# Side-chain edits to a minibinder against a Tudor domain-containing protein

The target is a Tudor domain-containing protein from the nematode Plectus sambesii, and the binder is an 89-residue miniprotein.

Target sequence: MWRNQALLYAGTNFRAKVFGKQCNQISVVPWNDETEAKFNNMQMQLHTLVTEELWTYSNDRCKAGDAVVVFDERIKKYMRATIVSVKSSCWRVYLIDTGETLNVNQNELYPLYPKHTTIFEVPPMAFHCLILSIVATADEADSTASASASLLPPTSDQLAMIERGTILRVTTMATAESEYPSQNVLVRLESSN

Starting binder sequence: DDDDDDDQFNLVNWLVALLTLFPRVFSGSSSVKTSISREELLIILKVFLKVVEKQASSFSSDDDDDDVEEFEEIIEILEEMIEYLEKKL

Predicted complex (target, then binder):
């Protein structure tokens, strides 16, 4: 349904913006001029699509696994999503472009159909990162003394410094063998210290 | 505040996720491309073992027997992986 993400190779280093955080896992989007423009352009396309077309469709047949557009009340923007589950009148959705899971009301949910190829052809933008370690950009006096520390699990203080919207540098250490719609990657993060 | 504490102490779930999502990386399989050397894997696994052992030592007699048994199984798995990697080096 969604286009497959390009494979992140071991050793790839890139800047990314954090959107989701849960325990020692984060969801990120690569963040440079090109990827930021793609992210913003998708939101504009979805707004146009909903206001011109999708608002006229019934969502009575929507179910888990379906591709949809949702209105994210936190930021007042439309987002691409996959329905995770429905419990009572609460719809749990996975935002493929931020890697976040959200609960939405049914009136905030718009079905996508196979004809919406310009929406489906854009791969999910988020990656799920399992954090192996967080390293500081230390001055030279500290770096060699901290060599084994660069392999330690993140501390609670280090994790607390990572918030939604943080820009950080990610080094891919490994990619999970199979995941859909978003890849899981094992990463080392560099803090702005 | 209490939510932050849950995140801080969820290291076992982090380890389980790591071993579940990247099993061949941490078993030292040569068929998997990774930028983590076998020496680095050994260091990481030994750190994991210390973390799990510290958490396991905090169990009291009132704790769930299933939790204690799960930690003991994780310790055994980590020790076997460490031994395997030490033989490969």
């Amino acid at each position: 349904m969604w286009r497959n993400q390009a494979l992140l190779y071991a050793g790839t280093n890139f800047r990314a913006k954090v959107f989701g955080k849960q325990c020692n896992q984060i969801s990120v989007v690569p963040w440079n001029d090109e990827t930021e423009a793609k992210f913003n352009n998708m939101q504009m396309q979805l707004h146009t699509l909903v206001t011109e077309e999708l608002w006229t469709y019934s969502n009575d047949r929507c179910k888990a696994g379906d591709a949809v557009v949702v209105f994210d009340e936190r930021i007042k923007k439309y987002m691409r999503a996959t329905i995770v589950s429905v419990k009572s009148s609460c719809w749990r959705v996975y935002l493929i472009d931020t890697g976040e899971t959200l609960n939405v009301n049914q009136n905030e949910l718009y079905p996508l159909y196979p004809k919406h190829t310009t929406i489906f052809e854009v791969p999910p933008m988020a990656f799920h990162c399992l954090i192996l370690s967080i390293v500081a950009t230390a001055d030279e006096a500290d770096s060699t003394a901290s060599a084994s520390a660069s392999l330690l699990p993140p501390t609670s203080d280090q994790l607390a410094m990572i918030e939604r919207g943080t820009i950080l540098r990610v080094t891919t250490m490994a990619t999970a063998e199979s995941e859909y719609p978003s890849q899981n990657v094992l990463v080392r993060l560099e803090s702005s210290n | 505040d209490d939510d932050d504490d849950d995140d801080q102490f969820n290291l076992v779930n982090w380890l389980v996720a790591l071993l579940t999502l990247f099993p061949r990386v941490f078993s030292g399989s040569s068929s998997v491309k990774t930028s983590i050397s076998r020496e680095e894997l050994l260091i990481i696994l030994k750190v994991f073992l210390k973390v799990v052992e510290k958490q396991a030592s905090s169990f009291s007699s009132d704790d769930d027997d299933d939790d204690v048994e799960e930690f003991e199984e994780i310790i055994e798995i980590l020790e076997e992986m460490i031994e395997y990697l030490e033989k490969k080096l």

The target site combines strand residues, including Leu130, Ile131, Met173 to Glu177, Asn184 and Leu186, with loops around Ala10, Cys23 and Pro153 and the helical Leu151. In the starting complex, the binder's first helix lays Trp14, Leu18 and Phe22 against this surface, its strand and the following loop run alongside target Met173, and its second helix covers target Leu151 to Pro153.

All structures and outcomes here come from computational prediction, not from experiment. Each round edits the best design so far, called the reference, and is compared with it.

## 1. N10D + F22Y

The N10D + F22Y variant's predicted affinity is lower than that of the reference, the starting design. Both positions lie in the first helix, where Asn10 touches target Cys23 and Phe22 fills a largely nonpolar patch that includes target Leu130, Ala174, Ala176 and Leu186. The variant cannot be placed reliably on the target. A hydroxyl in that patch may be costly, but the new charge at position 10 could also contribute.

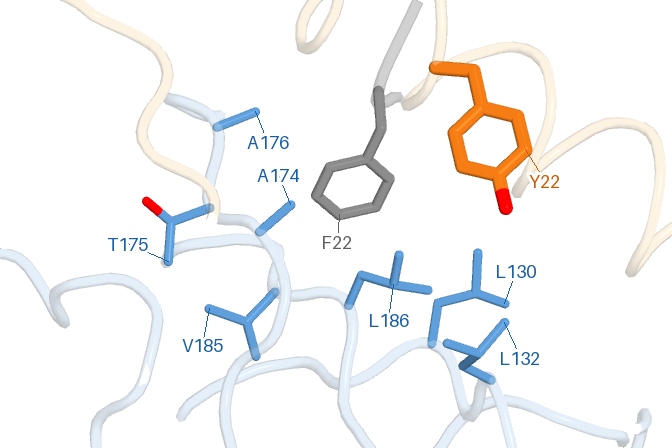
F22Y beside target Leu130, Ala174, Ala176 and Leu186, with the old side chain gray, the new one orange and target residues blue. Dashes in these pictures mark polar contacts in a single prediction; only those that persist from model to model count as bonds in the text.

## 2. Q8K + L18H

Here Q8K + L18H lowers predicted binding. In the first helix, Gln8 has no persistent contact, whereas Leu18 rests against target Leu130 and Leu186. No dependable binding geometry emerges. Placing a polar imidazole against these leucines is the more plausible cause, although the edits are not separated.

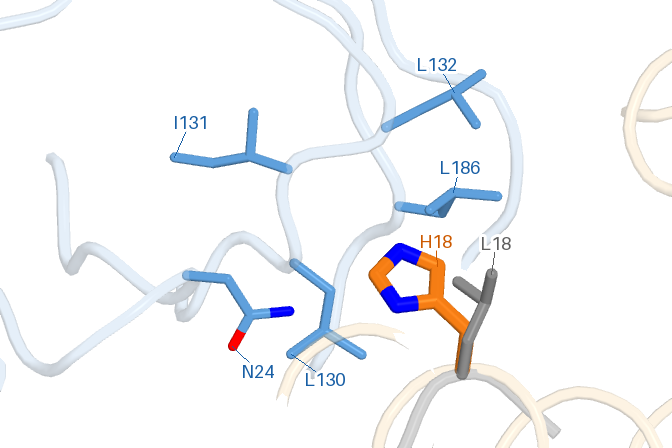
L18H with target Leu130, Ile131, Leu132 and Leu186.

## 3. N10A + S35V

Against the reference, N10A + S35V likely wins on predicted binding. Binder Ala10 gives up the asparagine's contact with target Cys23. In the loop after the binder's strand, Val35 keeps the serine's backbone hydrogen bond to target Met173 and adds side-chain contact with target Ala10 and Met173.

Valine suits extended backbones and buries more nonpolar surface, which may explain the gain, though neither edit is tested alone. Both are carried forward.

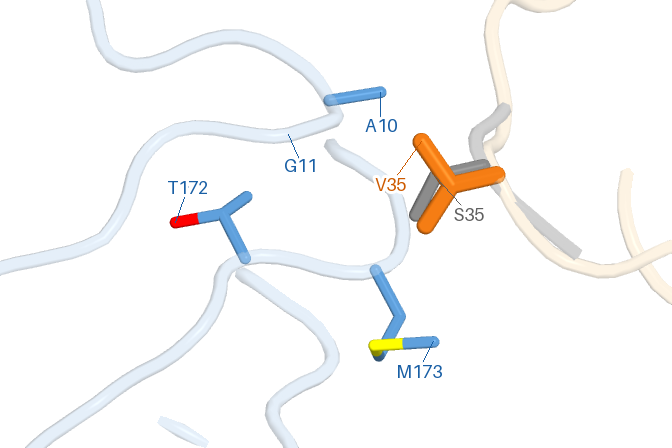
S35V with target Ala10, Gly11, Thr172 and Met173.

## 4. W14R + V25Y

W14R + V25Y is predicted to diminish affinity sharply. Trp14 in the first helix lies against target Asn24, Leu132, Pro153 and their neighbors and hydrogen-bonds to the Ile131 backbone. Val25, further along that helix, touches target Ala174. The variant's placement is uncertain. Arginine probably brings an uncompensated charge to the ring's site, and tyrosine may crowd Ala174.

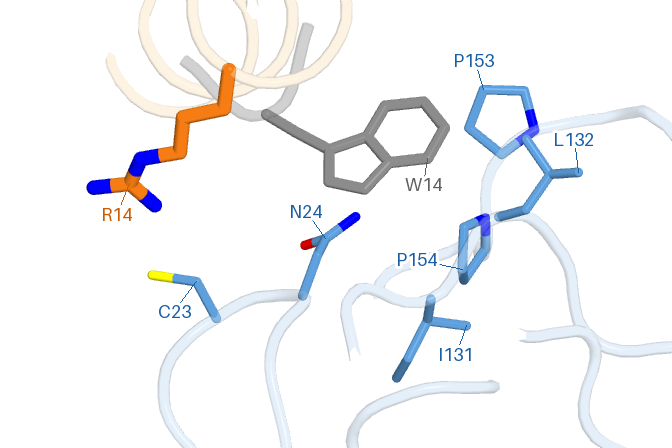
W14R, with the variant laid onto the reference pose, near target Asn24, Ile131, Leu132 and Pro153.

## 5. L18V

The binder bearing L18V is predicted to hold the target less well than the reference. Leu18 sits against target Leu130, but the shorter valine only grazes Leu130 and Leu186. Binder Arg24 also loses its salt bridge to target Glu177, while binder Lys33 gains a backbone hydrogen bond to target Thr175. This single edit suggests that position 18 needs reach as well as hydrophobicity; valine's lower helix propensity may add to the cost.

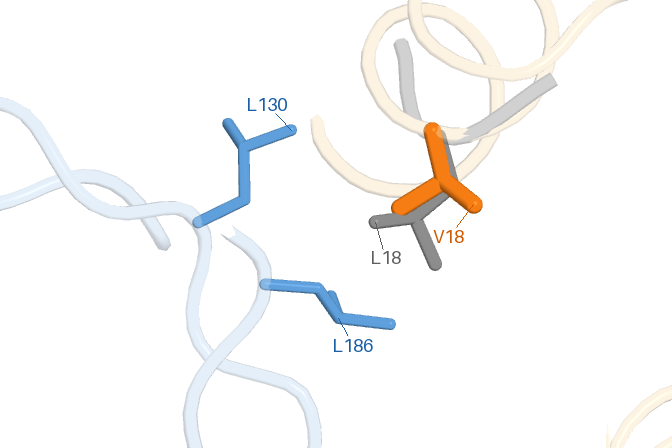
L18V with target Leu130 and Leu186.

## 6. F22W + E40Y

With F22W + E40Y, the modelled binder binds far more weakly than the reference. Phe22 occupies the patch between target Leu130 and Ala176, and Glu40 in the second helix leans on target Leu151. The prediction settles on no clear arrangement. The indole may be too large for the phenyl site, but a penalty from Tyr40 cannot be excluded.

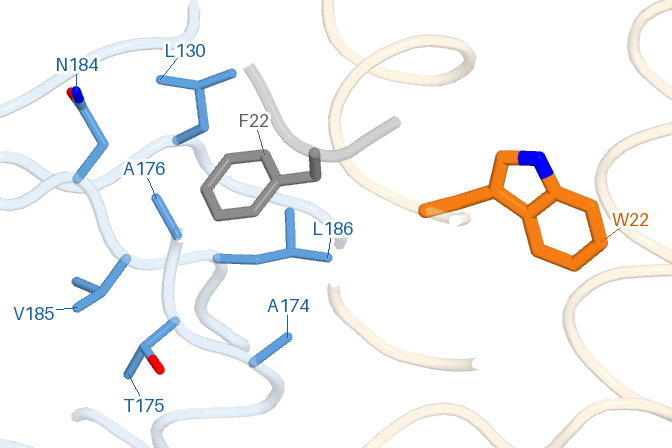
F22W, with the variant laid onto the reference pose, among target Leu130, Ala174, Ala176 and Leu186.

## 7. A17F + L21Y

The computed affinity of A17F + L21Y falls below that of the reference. In the first helix, Ala17 only brushes target Gln25 and Leu130, whereas Phe17 reaches Leu130, Asn184 and Leu186. Tyr21, however, loses the leucine's contact with Leu130, and binder Leu18 and Phe22 lose theirs too. The new ring at position 17 may displace existing packing instead of adding to it.

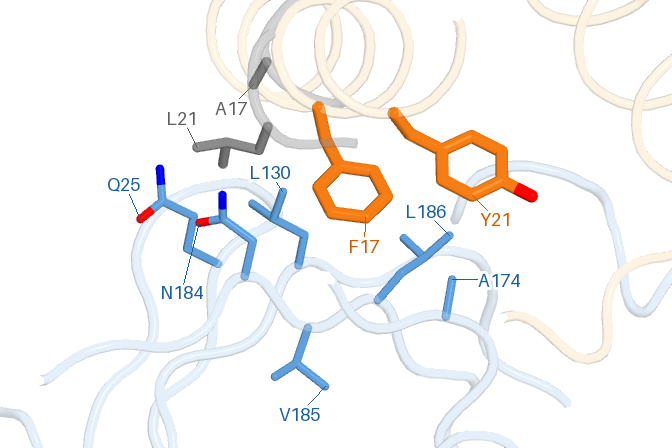
A17F + L21Y with target Gln25, Leu130, Asn184 and Leu186.

## 8. L18V + F22L

Here L18V + F22L lowers modelled binding. The binder repositions, and Val18 still meets target Leu130, but Leu22 retains only Leu186 from the broad phenylalanine footprint. New backbone hydrogen bonds to target Thr175 and Glu177 evidently do not compensate. Because L18V is unfavorable alone, the cost of F22L itself is unresolved.

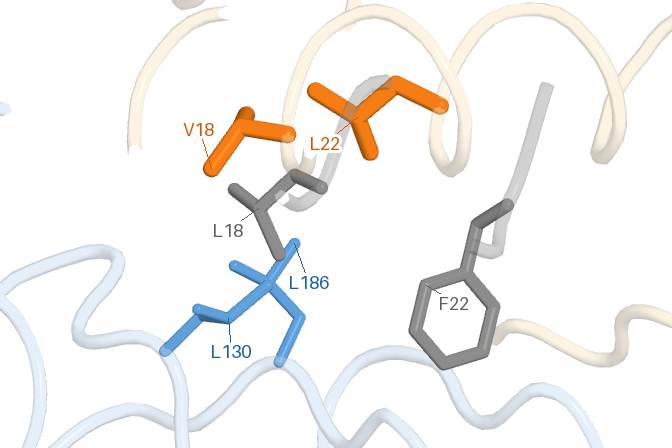
L18V + F22L, with the old binder laid onto the new pose, beside target Leu130 and Leu186.

## 9. F22Y + V32I

Against the reference, F22Y + V32I loses heavily on predicted binding. Phe22 fills its nonpolar patch, while Val32 in the binder's strand is only marginally in contact with target Thr175. As in round 1, the complex is poorly defined. F22Y is common to both variants, suggesting that the patch accommodates a hydroxyl badly, although Ile32 may share responsibility.

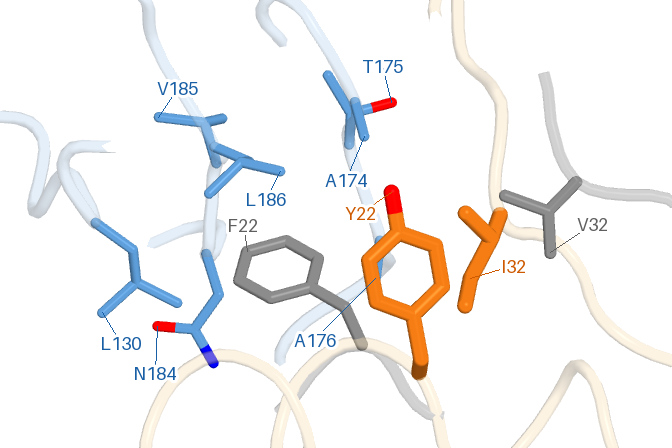
F22Y + V32I with target Leu130, Thr175, Ala176 and Leu186.

## 10. V32A

V32A is predicted to enhance affinity. The valine's faint contact with target Thr175 disappears, and Ala32 makes no lasting contact of its own, but neighboring binder Lys33 gains a backbone hydrogen bond to Thr175. A smaller side chain may let the strands pair more closely, though the same bond also appears in less favorable variants. V32A joins the reference.

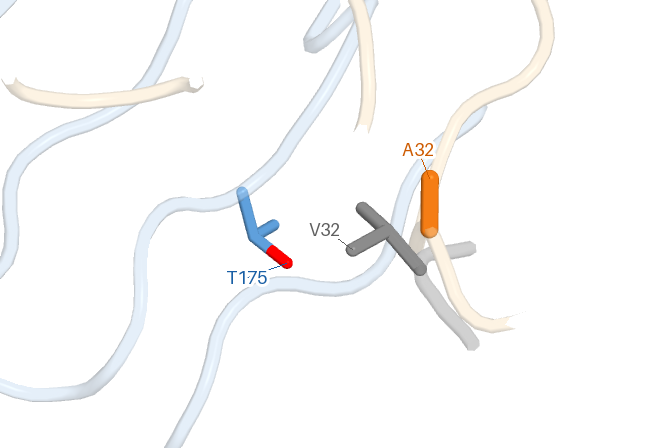
V32A beside target Thr175.

## 11. L21I + F22N

The binder bearing L21I + F22N is expected to stick to the target far less well than the reference. Leu21 now touches target Asn184, and Phe22 still spans the adjacent patch. No credible docking is obtained. A small polar amide probably cannot replace the phenyl ring's packing, and β-branched isoleucine may also strain the helix.

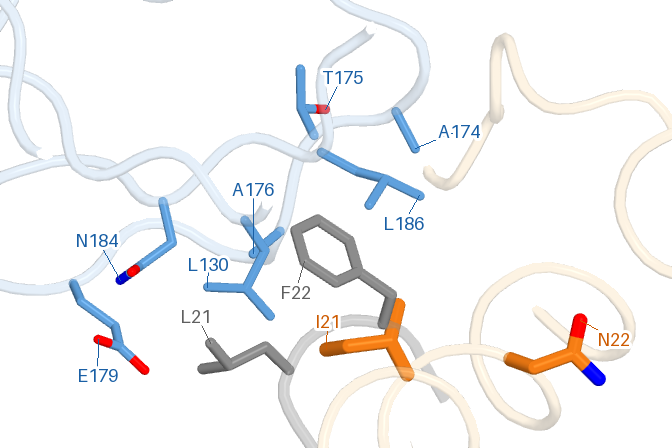
L21I + F22N, with the variant laid onto the reference pose, near target Leu130, Ala176, Asn184 and Leu186.

## 12. F22M

With F22M, predicted binding is far weaker than that of the reference. Met22 maintains none of the ring's contacts, and binder Leu18 leaves target Leu130, although binder Arg24 and Ser31 gain hydrogen bonds to the target Glu177 backbone. This edit isolates position 22 and shows that hydrophobicity alone is insufficient in the model. Together with the earlier substitutions, it suggests a preference for the size and flat, nonpolar shape of phenylalanine.

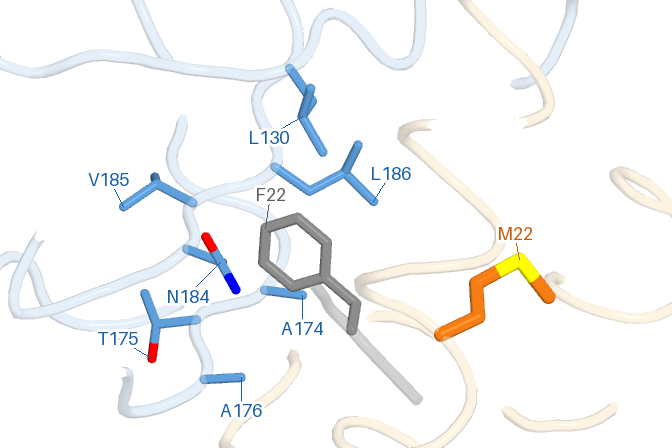
F22M with target Leu130, Ala174, Ala176 and Leu186.

## 13. W14Y + K33T

The W14Y + K33T variant's predicted affinity is higher than that of the reference. Tyr14 preserves the hydrogen bond to the target Ile131 backbone and the Asn24 contact, but trades Leu132, Pro153 and Pro154 for Gln25 and Leu130. In the strand, Thr33 keeps the backbone pairing with target Thr175 and adds hydrogen bonds to that residue and to the target Ala10 backbone.

The binder settles differently: its Ala10 and Leu11 engage target Gln22, Gln25 and Cys23, while Phe22 withdraws from Leu130, Ala174 and Thr175. Either the smaller aromatic donor or the threonine hydroxyl could drive the gain. Both edits are retained.

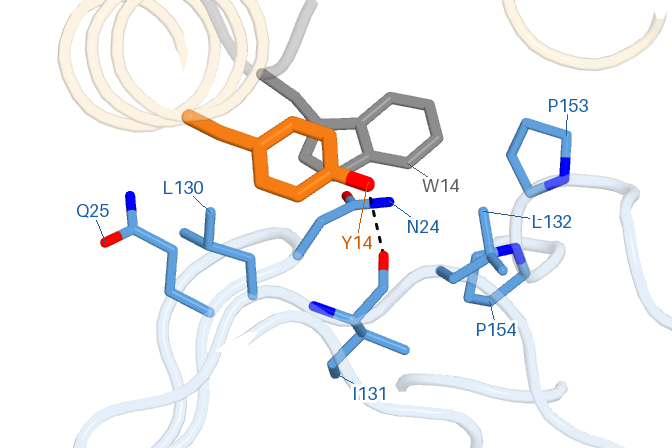
W14Y with target Asn24, Gln25, Leu130, Ile131 and Pro153.

## 14. T34S

Here T34S lowers predicted binding greatly. Thr34 in the strand hydrogen-bonds to the target Met173 backbone and rests against Ala174, whereas Ser34 only skims this surface. The binder moves, losing the contacts its Ala10 and Leu11 gained in round 13. Serine retains a hydroxyl, so the missing methyl probably matters both for packing and for orienting that hydroxyl.

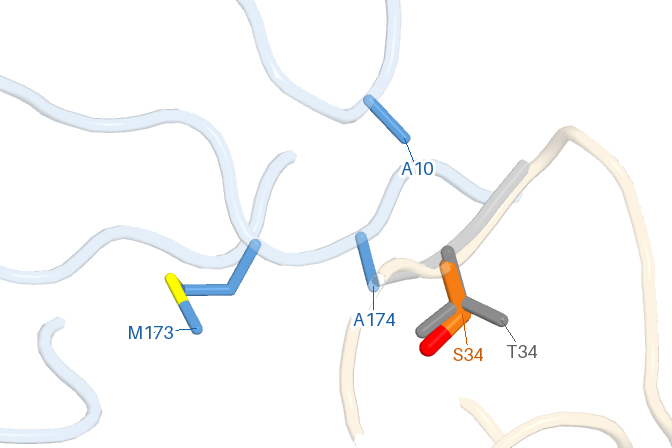
T34S with target Ala10, Met173 and Ala174.

## 15. D6P + A32W

Against the reference, D6P + A32W likely loses on computed binding. Asp6 in the first helix has slight contact with target Gln22, which proline drops. Trp32 exchanges the alanine's current contact with target Ala176 for Tyr9 and a backbone hydrogen bond to target Ala10. Binder Leu18 and Ser31 lose contact with target Leu130 and Glu177, respectively. Bulk at position 32 may disturb the strand, consistent with round 10, but proline could also disrupt the helix.

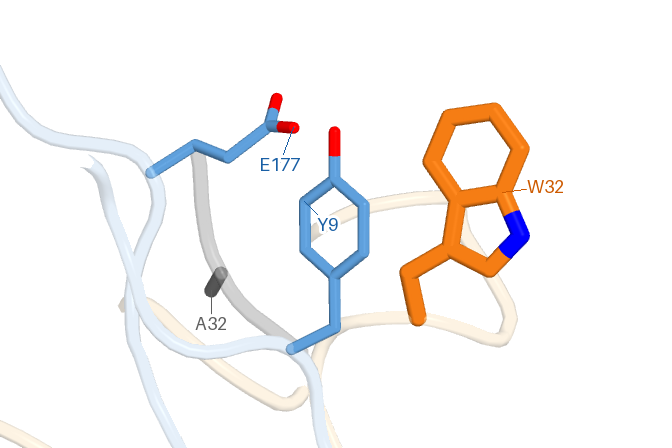
A32W, with the old binder laid onto the new pose, near target Tyr9 and Glu177.

## 16. L11W + T20D

L11W + T20D is predicted to enhance affinity. In the first helix, Trp11 extends the leucine's contact with target Cys23 to Asn24, and Asp20 converts a marginal contact with target Asn184 into a hydrogen bond. A broader ring and a carboxylate acceptor both plausibly suit these partly polar surroundings, but their contributions are not separated. Both edits are kept.

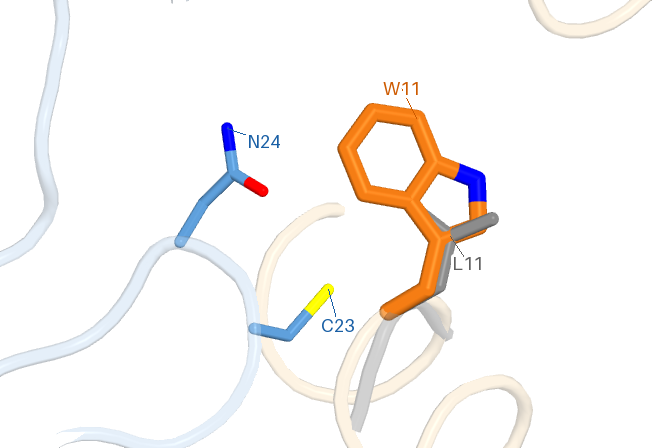
L11W with target Cys23 and Asn24.

## Final design

The best design overall carries N10A + L11W + W14Y + T20D + V32A + K33T + S35V. Its interface is modelled with confidence, and its predicted binding is far better than that of the start.

Final binder sequence: DDDDDDDQFAWVNYLVALLDLFPRVFSGSSSATTVISREELLIILKVFLKVVEKQASSFSSDDDDDDVEEFEEIIEILEEMIEYLEKKL

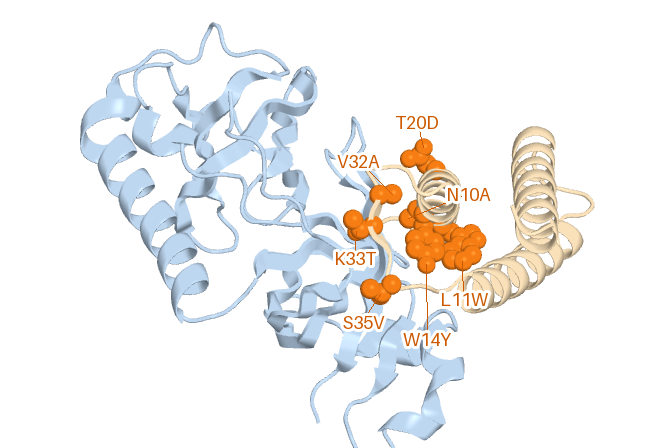
The whole final complex, with the target pale blue, the binder pale orange and side chains that differ from the start as orange spheres.

## What the predictions favor

In the binder's first helix, the predictions favor an aromatic hydrogen-bond donor at position 14 for the target Ile131 backbone, leucine at 18 against target Leu130, and phenylalanine at 22. That ring touches only target Leu186 in the final pose, and all its substitutions precede the rearrangement. Ala10, Trp11 and Asp20 suit the flanks, on evidence from paired edits.

Along the target strand from Met173 to Glu177, the preferred binder has a small residue at 32, threonines at 33 and 34, and valine at 35, combining backbone pairing with compact side-chain packing. In the second helix, Ile43, Ile44, Val47 and Phe48 provide nonpolar cover for target Leu151 to Pro153, but are never varied.

The clearest edits to avoid are shortening Leu18, replacing Phe22 with methionine and removing the Thr34 methyl. Paired edits also argue against arginine at 14, polar residues at 18 or 22, and larger side chains at 17, 21, 22 or 32.